Side-chain replacements in a nanobody against a FecR domain protein

The target is a FecR domain-containing protein from Bacillales, possibly a single domain of a longer chain. The site is a surface of strands and adjoining loops, mixing hydrophobic and polar side chains.

Target sequence: MAKLSKSGAFHFTTSGTKALFVVPKGVDGTIAISNNSNKAFVLLLNGAITISVKPYTIARIGTLSGGFSTRVAIRTRGAVNGAFIFQQT

Starting nanobody: QVQLQESGGGVVGPGGSLRLACAFSGRTVSVYYMAWFRQTPGEERDFVAAIRSSDGSTSYGDFVEGRFTITRDNAKNTVNLQMNFLKPEDTADYYCAAIVRRSEGDYSLYWGQGTQVTVSS

Folding the sequences together gives this model.
């Protein structure tokens, strides 16, 4: 049975909240977000849980309970770029 | 492994008060962020309140309207939600969430099992 995985690159030029992907209800997994830019941005989970992601670093969520869907977004101040990976466990 | 245990739910009349608690345990870890969410059947989980460990800053969902207060007890590794002036609309399962920083850039998101709050009219 194939496990869900998602990945992508992003390049945003404006400020604001930018949706990246959604982890479906019932799916446990891991998330990695790389910041490949010289500005910090905020990793935003379900619109409320925030993690600061420093320039040129990776933020990982190593344990994600799948009881509810998880909407993954970033909040930016100006231009940022990077990549994300989600892997079902 | 971190474990979260909610307590303090129950049945109360309109205008009443309840105090929810969320205790986290496990090996020594750096808790980064604690939050409360609530859910009613057929709806998505609504954000209630959060507190950030680094500066103690708090935030609340709009529906709270100053009625709830989140606090953290660093000595006991608990977070509390004082709920006052409860309305029937506050009836829901209340869930605690925690973000734990395991090392620089490495986090885990944990959810508790929930505690029921019922405000009967």
């Amino acid at each position: 049975m194939a496990k869900l995985s998602k990945s992508g690159a992003f390049h945003f030029t404006t400020s604001g909240t930018k949706a990246l992907f959604v982890v479906p209800k019932g799916v446990d997994g891991t998330i990695a977000i790389s910041n490949n830019s010289n500005k910090a941005f905020v990793l935003l989970l379900n619109g409320a849980i925030t993690i600061s992601v420093k320039p040129y670093t990776i933020a990982r969520i190593g344990t994600l309970s799948g009881g509810f869907s998880t909407r993954v977004a970033i909040r930016t101040r100006g231009a940022v770029n990077g990549a994300f990976i989600f892997q079902q466990t | 492994q971190v474990q979260l245990q909610e307590s303090g739910g129950g049945v109360v009349g309109p205008g009443g008060s309840l105090r929810l608690a969320c205790a986290f345990s496990g090996r020594t870890v750096s808790v980064y962020y604690m939050a409360w969410f609530r859910q009613t059947p057929g709806e998505e989980r609504d954000f209630v309140a959060a507190i950030r460990s680094s500066d103690g800053s708090t935030s609340y969902g709009d529906f709270v309207e100053g009625r709830f207060t989140i606090t953290r007890d660093n000595a006991k590794n608990t977070v509390n939600l004082q709920m006052n002036f409860l309305k029937p609309e506050d009836t829901a399962d209340y869930y605690c969430a925690a973000i734990v920083r395991r090392s620089e850039g490495d986090y885990s998101l944990y959810w508790g099992q929930g505690t029921q709050v019922t405000v009967s009219s």

Numbering runs sequentially along each chain, not by an antibody scheme. Every structure and binding effect described here is computed, and none is measured. Each design modifies the incumbent, the best nanobody so far, and is compared with it.

The first design is Y107D/S108I, in CDR3. Tyr107 rests on target Ile51 and makes backbone hydrogen bonds with target Arg60 and Gly62, while Ser108 touches target Thr63. Predicted binding is weaker. Asp107 keeps the backbone bonds but loses Ile51, and Ile108 shifts to target Gly62 and Leu64. A short carboxylate is probably a poor substitute for a ring over a hydrophobic side chain.

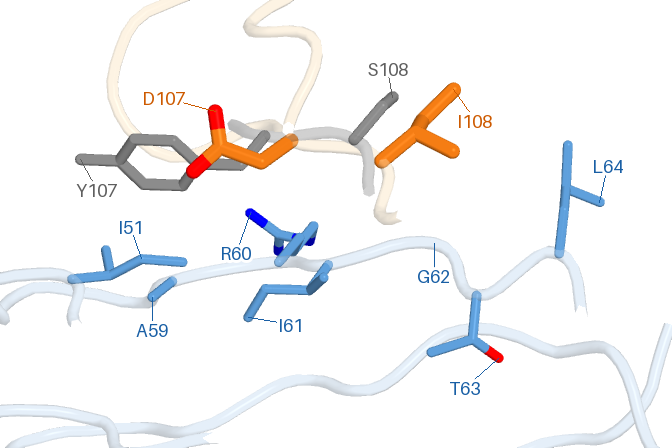
Y107D/S108I near target Ile51 and Arg60 to Leu64, with old side chains gray, new ones orange and target residues blue. Here and below, any dashes link polar atoms that lie close in one sampled model; some don't hold up in repeat predictions, and the text doesn't count them.

In G105T/S108N/L109I, Gly105 starts out backbone-bonded to target Arg60, Ser108 lies against target Thr63, and Leu109 bonds to the Thr63 backbone and touches target Leu64. The design ranks lower. Asn108 adds hydrogen bonds and Ile109 reaches target Leu45 and Ile61, but the nanobody loses contacts elsewhere, including a salt bridge from Glu104 to target Lys54. Those losses may outweigh the local gains.

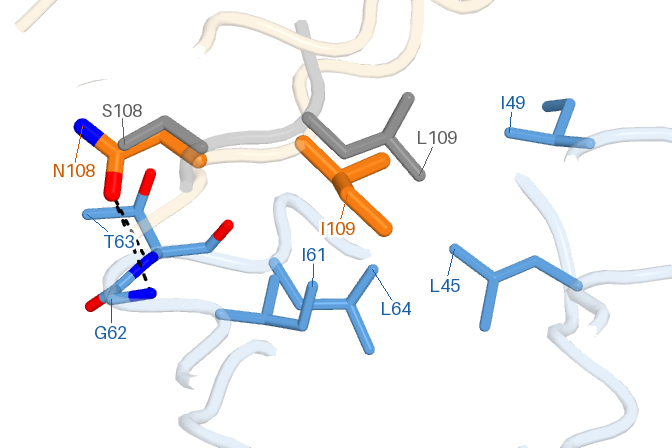
L109I and S108N beside target Leu45, Ile61, Thr63 and Leu64.

Y32T/Y33N/R52V alters CDR1 and CDR2. Tyr32 touches target Ile51, Tyr33 covers target Ala48 and Ile49, and Arg52 hydrogen-bonds to target Thr50. These replacements are expected to hurt. Asn33 bonds to Thr50, but Val52 only grazes it and Thr32 makes no lasting contact. Lost hydrophobic cover is a plausible cause.

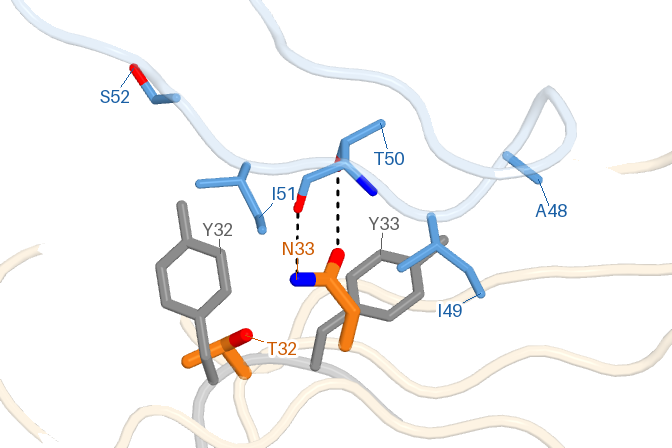
Y33N and Y32T with target Ala48 to Ser52.

R52D/E104P replaces the nanobody's partners for target Thr50 and Lys54, respectively. The result is a predicted loss. Neither new residue engages the target, and the salt bridge from framework Glu44 to target Arg71 also goes, so the cost may lie in uncompensated polar contacts.

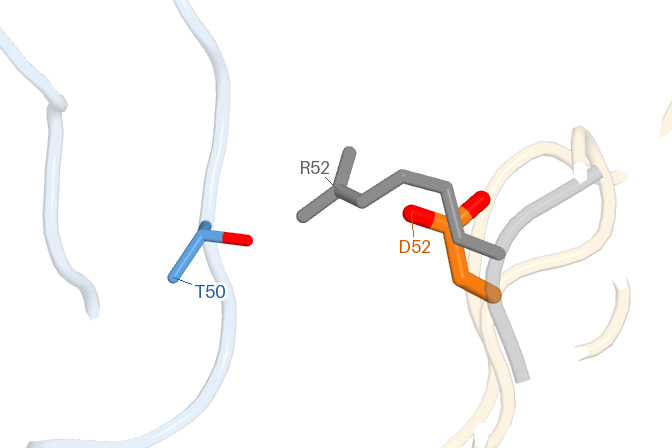
R52D and target Thr50.

L109I/Y110L changes two CDR3 residues that meet target Thr63, Leu109 through its backbone and Tyr110 by packing. This is a poorer predicted binder. Ile109 lies against target Leu45, Ile61 and Leu64 but lacks the backbone bond, and Leu110 loses its hold. The added packing apparently cannot repay the loosening at Thr63.

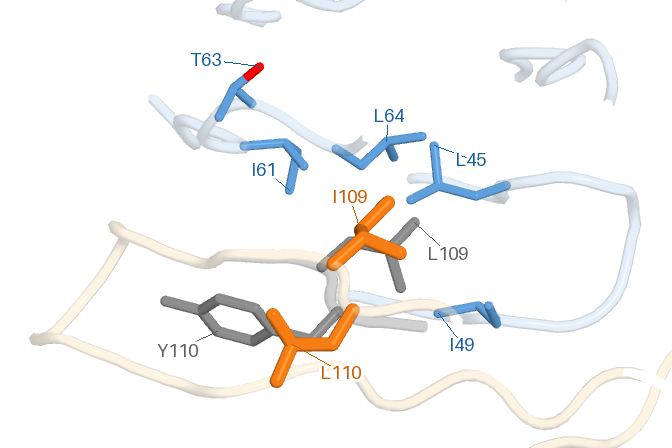
L109I/Y110L near target Leu45, Ile61, Thr63 and Leu64.

S108F/L109F puts rings where serine and leucine meet target Thr63 and Leu64. It ranks below the incumbent. Phe108 scarcely reaches target Gly62, while Phe109 leaves Leu64 for target Ile49, which framework Phe37 no longer touches. The added bulk seems to rearrange the packing more than extend it.

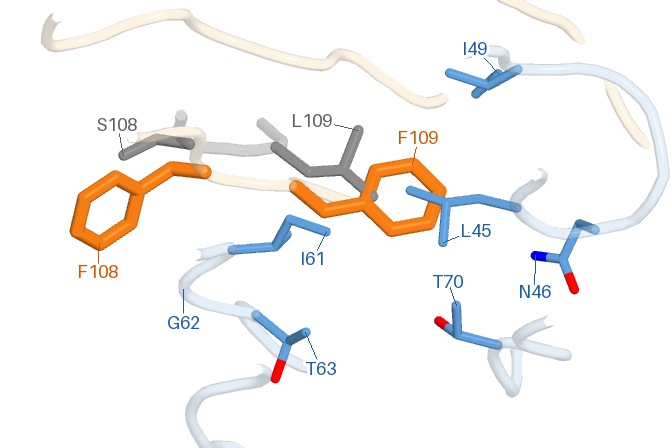
S108F/L109F among target Leu45, Ile49, Ile61, Gly62 and Thr63.

In S54A/I99F, Ser54 of CDR2 has no stable target contact, whereas Ile99 of CDR3 sits on target Ile49 and Ile51. Predicted binding is stronger, and this design becomes the incumbent. Phe99 keeps both partners and adds target Ile61, suggesting that the broader ring fills this hydrophobic patch better. Framework Asp46 also gains a salt bridge to target Arg71. Ala54 makes no contact, though its contribution is not isolated.

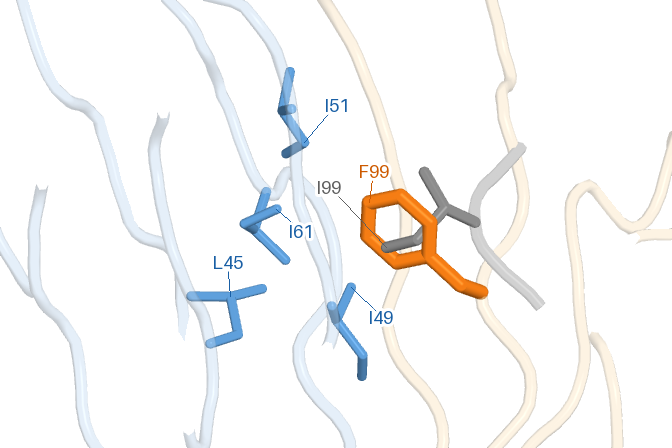
I99F against target Leu45, Ile49, Ile51 and Ile61.

F99Y/D106T adds a hydroxyl to the ring on that patch and replaces Asp106, which only brushes target Arg60 and Gly62. The predicted loss is large, and no reliable binding pose emerges. Burying a hydroxyl among isoleucines could be costly, but the replacement at 106 may share responsibility.

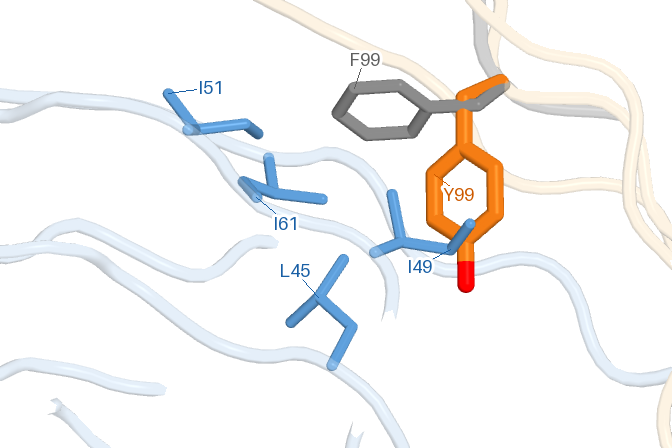
F99Y with target Leu45, Ile49, Ile51 and Ile61.

R102D/D106N/Y110G also falls in CDR3. Arg102 grazes target Thr63, Asp106 is marginal as before, and Tyr110 lies on target Thr63 and Ser65. The design ranks far lower, with no dependable pose. Glycine removes a packing ring and may loosen the loop, although the altered charges could matter too.

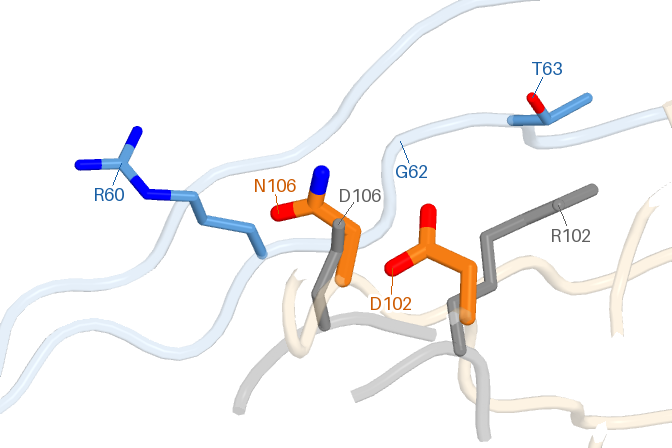
D106N and R102D near target Arg60, Gly62 and Thr63.

Y32L/D106E replaces Tyr32, which by now has lost its target contact, and lengthens the acid beside target Arg60. It is a better predicted binder and is carried forward. Glu106 settles against Arg60, Leu32 lightly touches target Ile51, and Leu109 gains target Thr70. The longer reach of glutamate may help, though no salt bridge to Arg60 appears and the replacements are not tested separately.

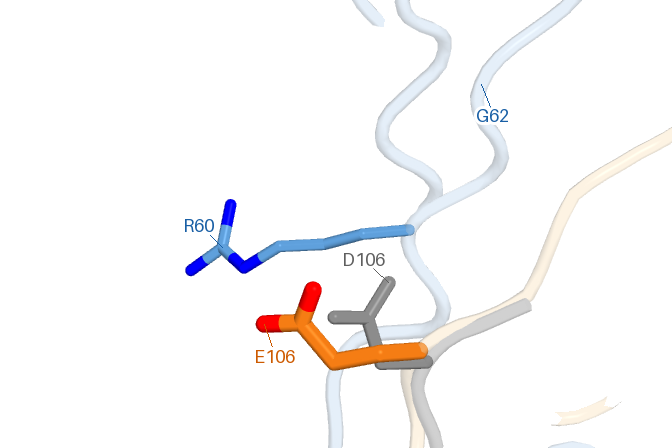
D106E beside target Arg60 and Gly62.

V29G/V31I/S53G changes CDR1 and CDR2 residues with no persistent target contact. The result is a predicted gain, and all three replacements enter the incumbent. The new residues also stay clear of the target, so contacts do not explain the improvement.

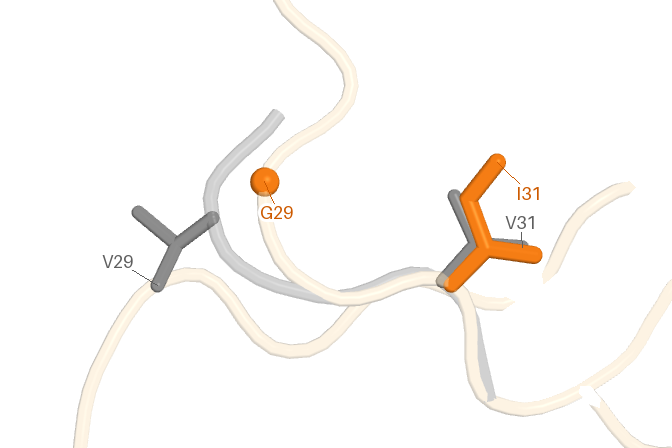
V29G and V31I, with no target residue close enough to draw.

I31V/L32H/F99L alters noncontacting Ile31, Leu32 at the edge of target Ile51, and Phe99, which now spans target Leu45, Ile49, Ile51 and Ile61. Predicted binding is much weaker. Leu99 keeps only Ile49 and Ile51, and His32 skims target Thr50. Either the smaller contact patch or the polar histidine could contribute.

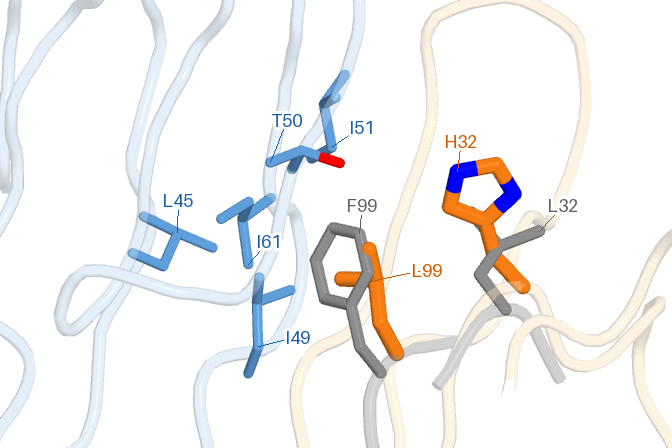
F99L and L32H with target Leu45, Ile49, Thr50, Ile51 and Ile61.

L32H/G53S/F99I changes the same leucine and phenylalanine, along with noncontacting Gly53. It ranks far below the incumbent. Ile99 holds only target Ile49, His32 again just reaches target Thr50, and framework Asp46 loses target Phe68 and Arg71. The disturbance evidently extends beyond the replaced residues.

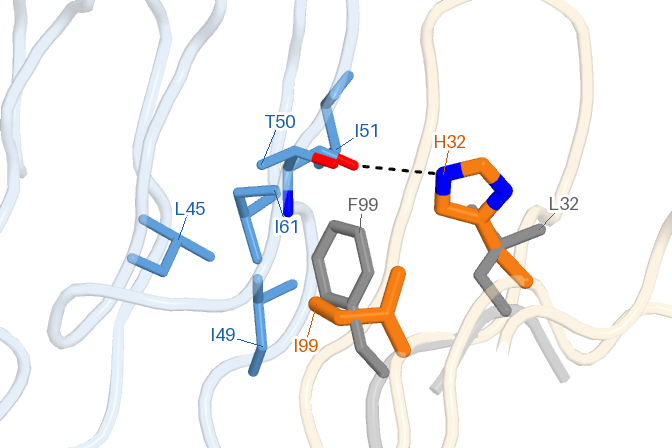
F99I and L32H near target Leu45, Ile49, Thr50, Ile51 and Ile61.

F99L/G105E pairs a replacement on the hydrophobic patch with one at the glycine backbone-bonded to target Arg60. Predicted binding is essentially unchanged, and the incumbent stays. Leu99 again gives up target Leu45 and Ile61, while Glu105 keeps the backbone bond and adds packing on target Ile58. Either that packing compensates, or leucine costs little and the two preceding losses owe more to their other replacements, notably the shared His32.

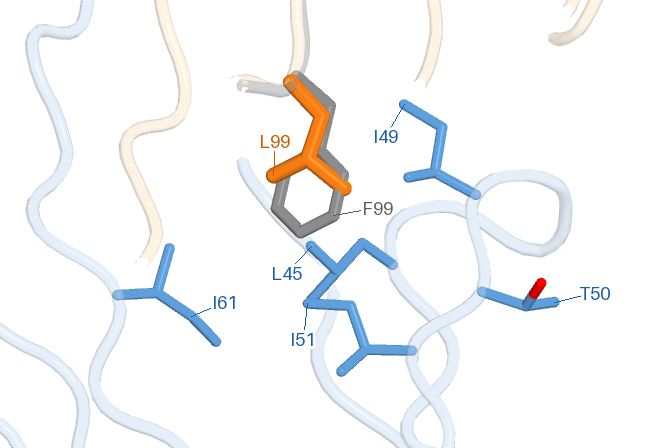
F99L against target Leu45, Ile49, Ile51 and Ile61.

In Y33T/L109Q, Tyr33 initially covers target Ile49 and hydrogen-bonds to target Thr50. Leu109 touches target Thr70 and makes backbone bonds with target Gly62 and Leu64. The pair is expected to hurt considerably. Both new residues make only glancing contact, and framework Phe37 and Asp46 lose target Phe68. Smaller or more polar side chains probably suit these greasy surroundings poorly.

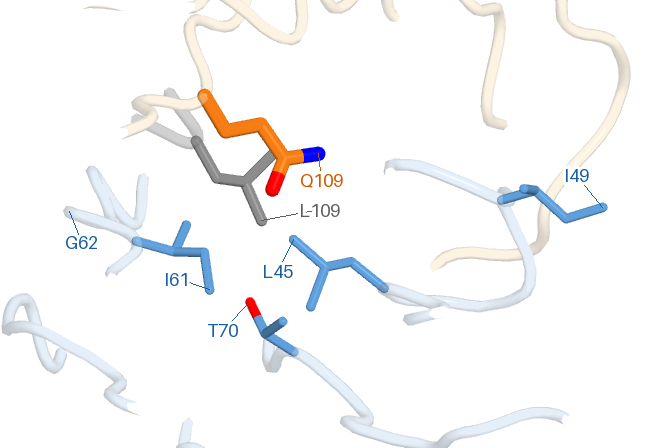
L109Q among target Leu45, Ile49, Ile61, Gly62 and Thr70.

L32R/L109D introduces charges at Leu32, bordering target Ile51, and at Leu109, paired with the target backbone at Gly62 and Leu64. This is a far poorer predicted binder, with no credible pose. Stripping water from a charge near hydrophobic residues is a likely penalty at either position.

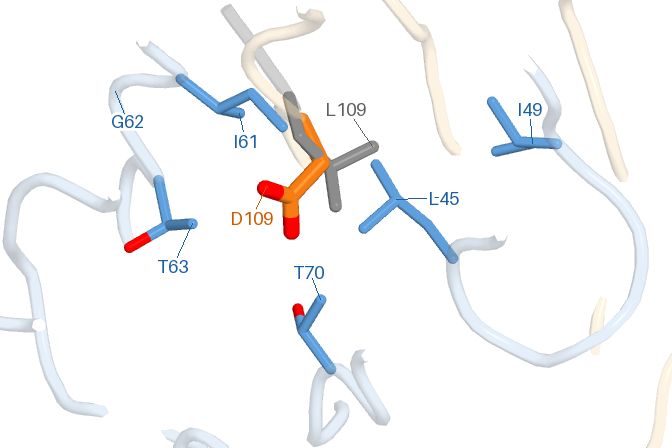
L109D laid onto the earlier design's pose, near target Leu45, Ile49, Ile61 and Thr70.

The best design combines V29G/V31I/Y32L/S53G/S54A/I99F/D106E. It is a far better predicted binder than the starting nanobody, and its interface is modelled with confidence.

Final nanobody: QVQLQESGGGVVGPGGSLRLACAFSGRTGSILYMAWFRQTPGEERDFVAAIRGADGSTSYGDFVEGRFTITRDNAKNTVNLQMNFLKPEDTADYYCAAFVRRSEGEYSLYWGQGTQVTVSS

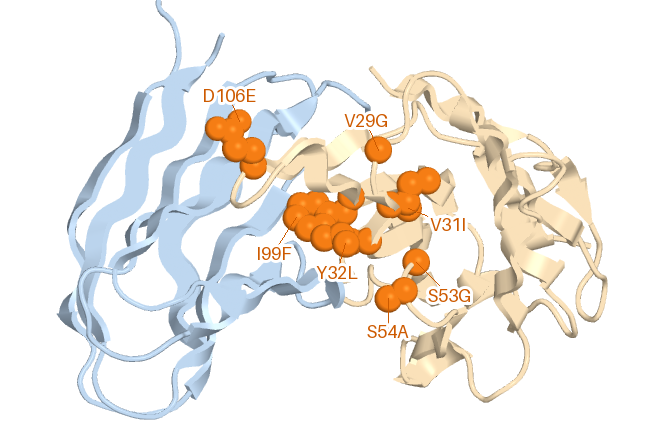
The final complex, with the target pale blue, the nanobody pale orange and side chains that differ from the start as orange spheres.

The predictions favor a binder that covers target Leu45, Ile49, Ile51 and Ile61 with hydrophobic side chains while pairing its CDR3 backbone with target Arg60, Gly62 and Leu64. Phenylalanine at nanobody position 99 gives the broadest cover, although leucine holds level alongside Glu105. Tyrosines at 33, 107 and 110 supply further packing, leucine suits 109, and Leu32 with Glu106 is a favored pair. In the framework, Phe37, Tyr95 and Trp111 gather on target Phe68, while acidic Asp46 meets target Arg71.

The predictions argue against shrinking the contacting tyrosines, placing polar or charged groups at 32, 99 or 109, and adding bulk at 108 and 109. Because every design changes several residues together, these preferences are inferences from combinations.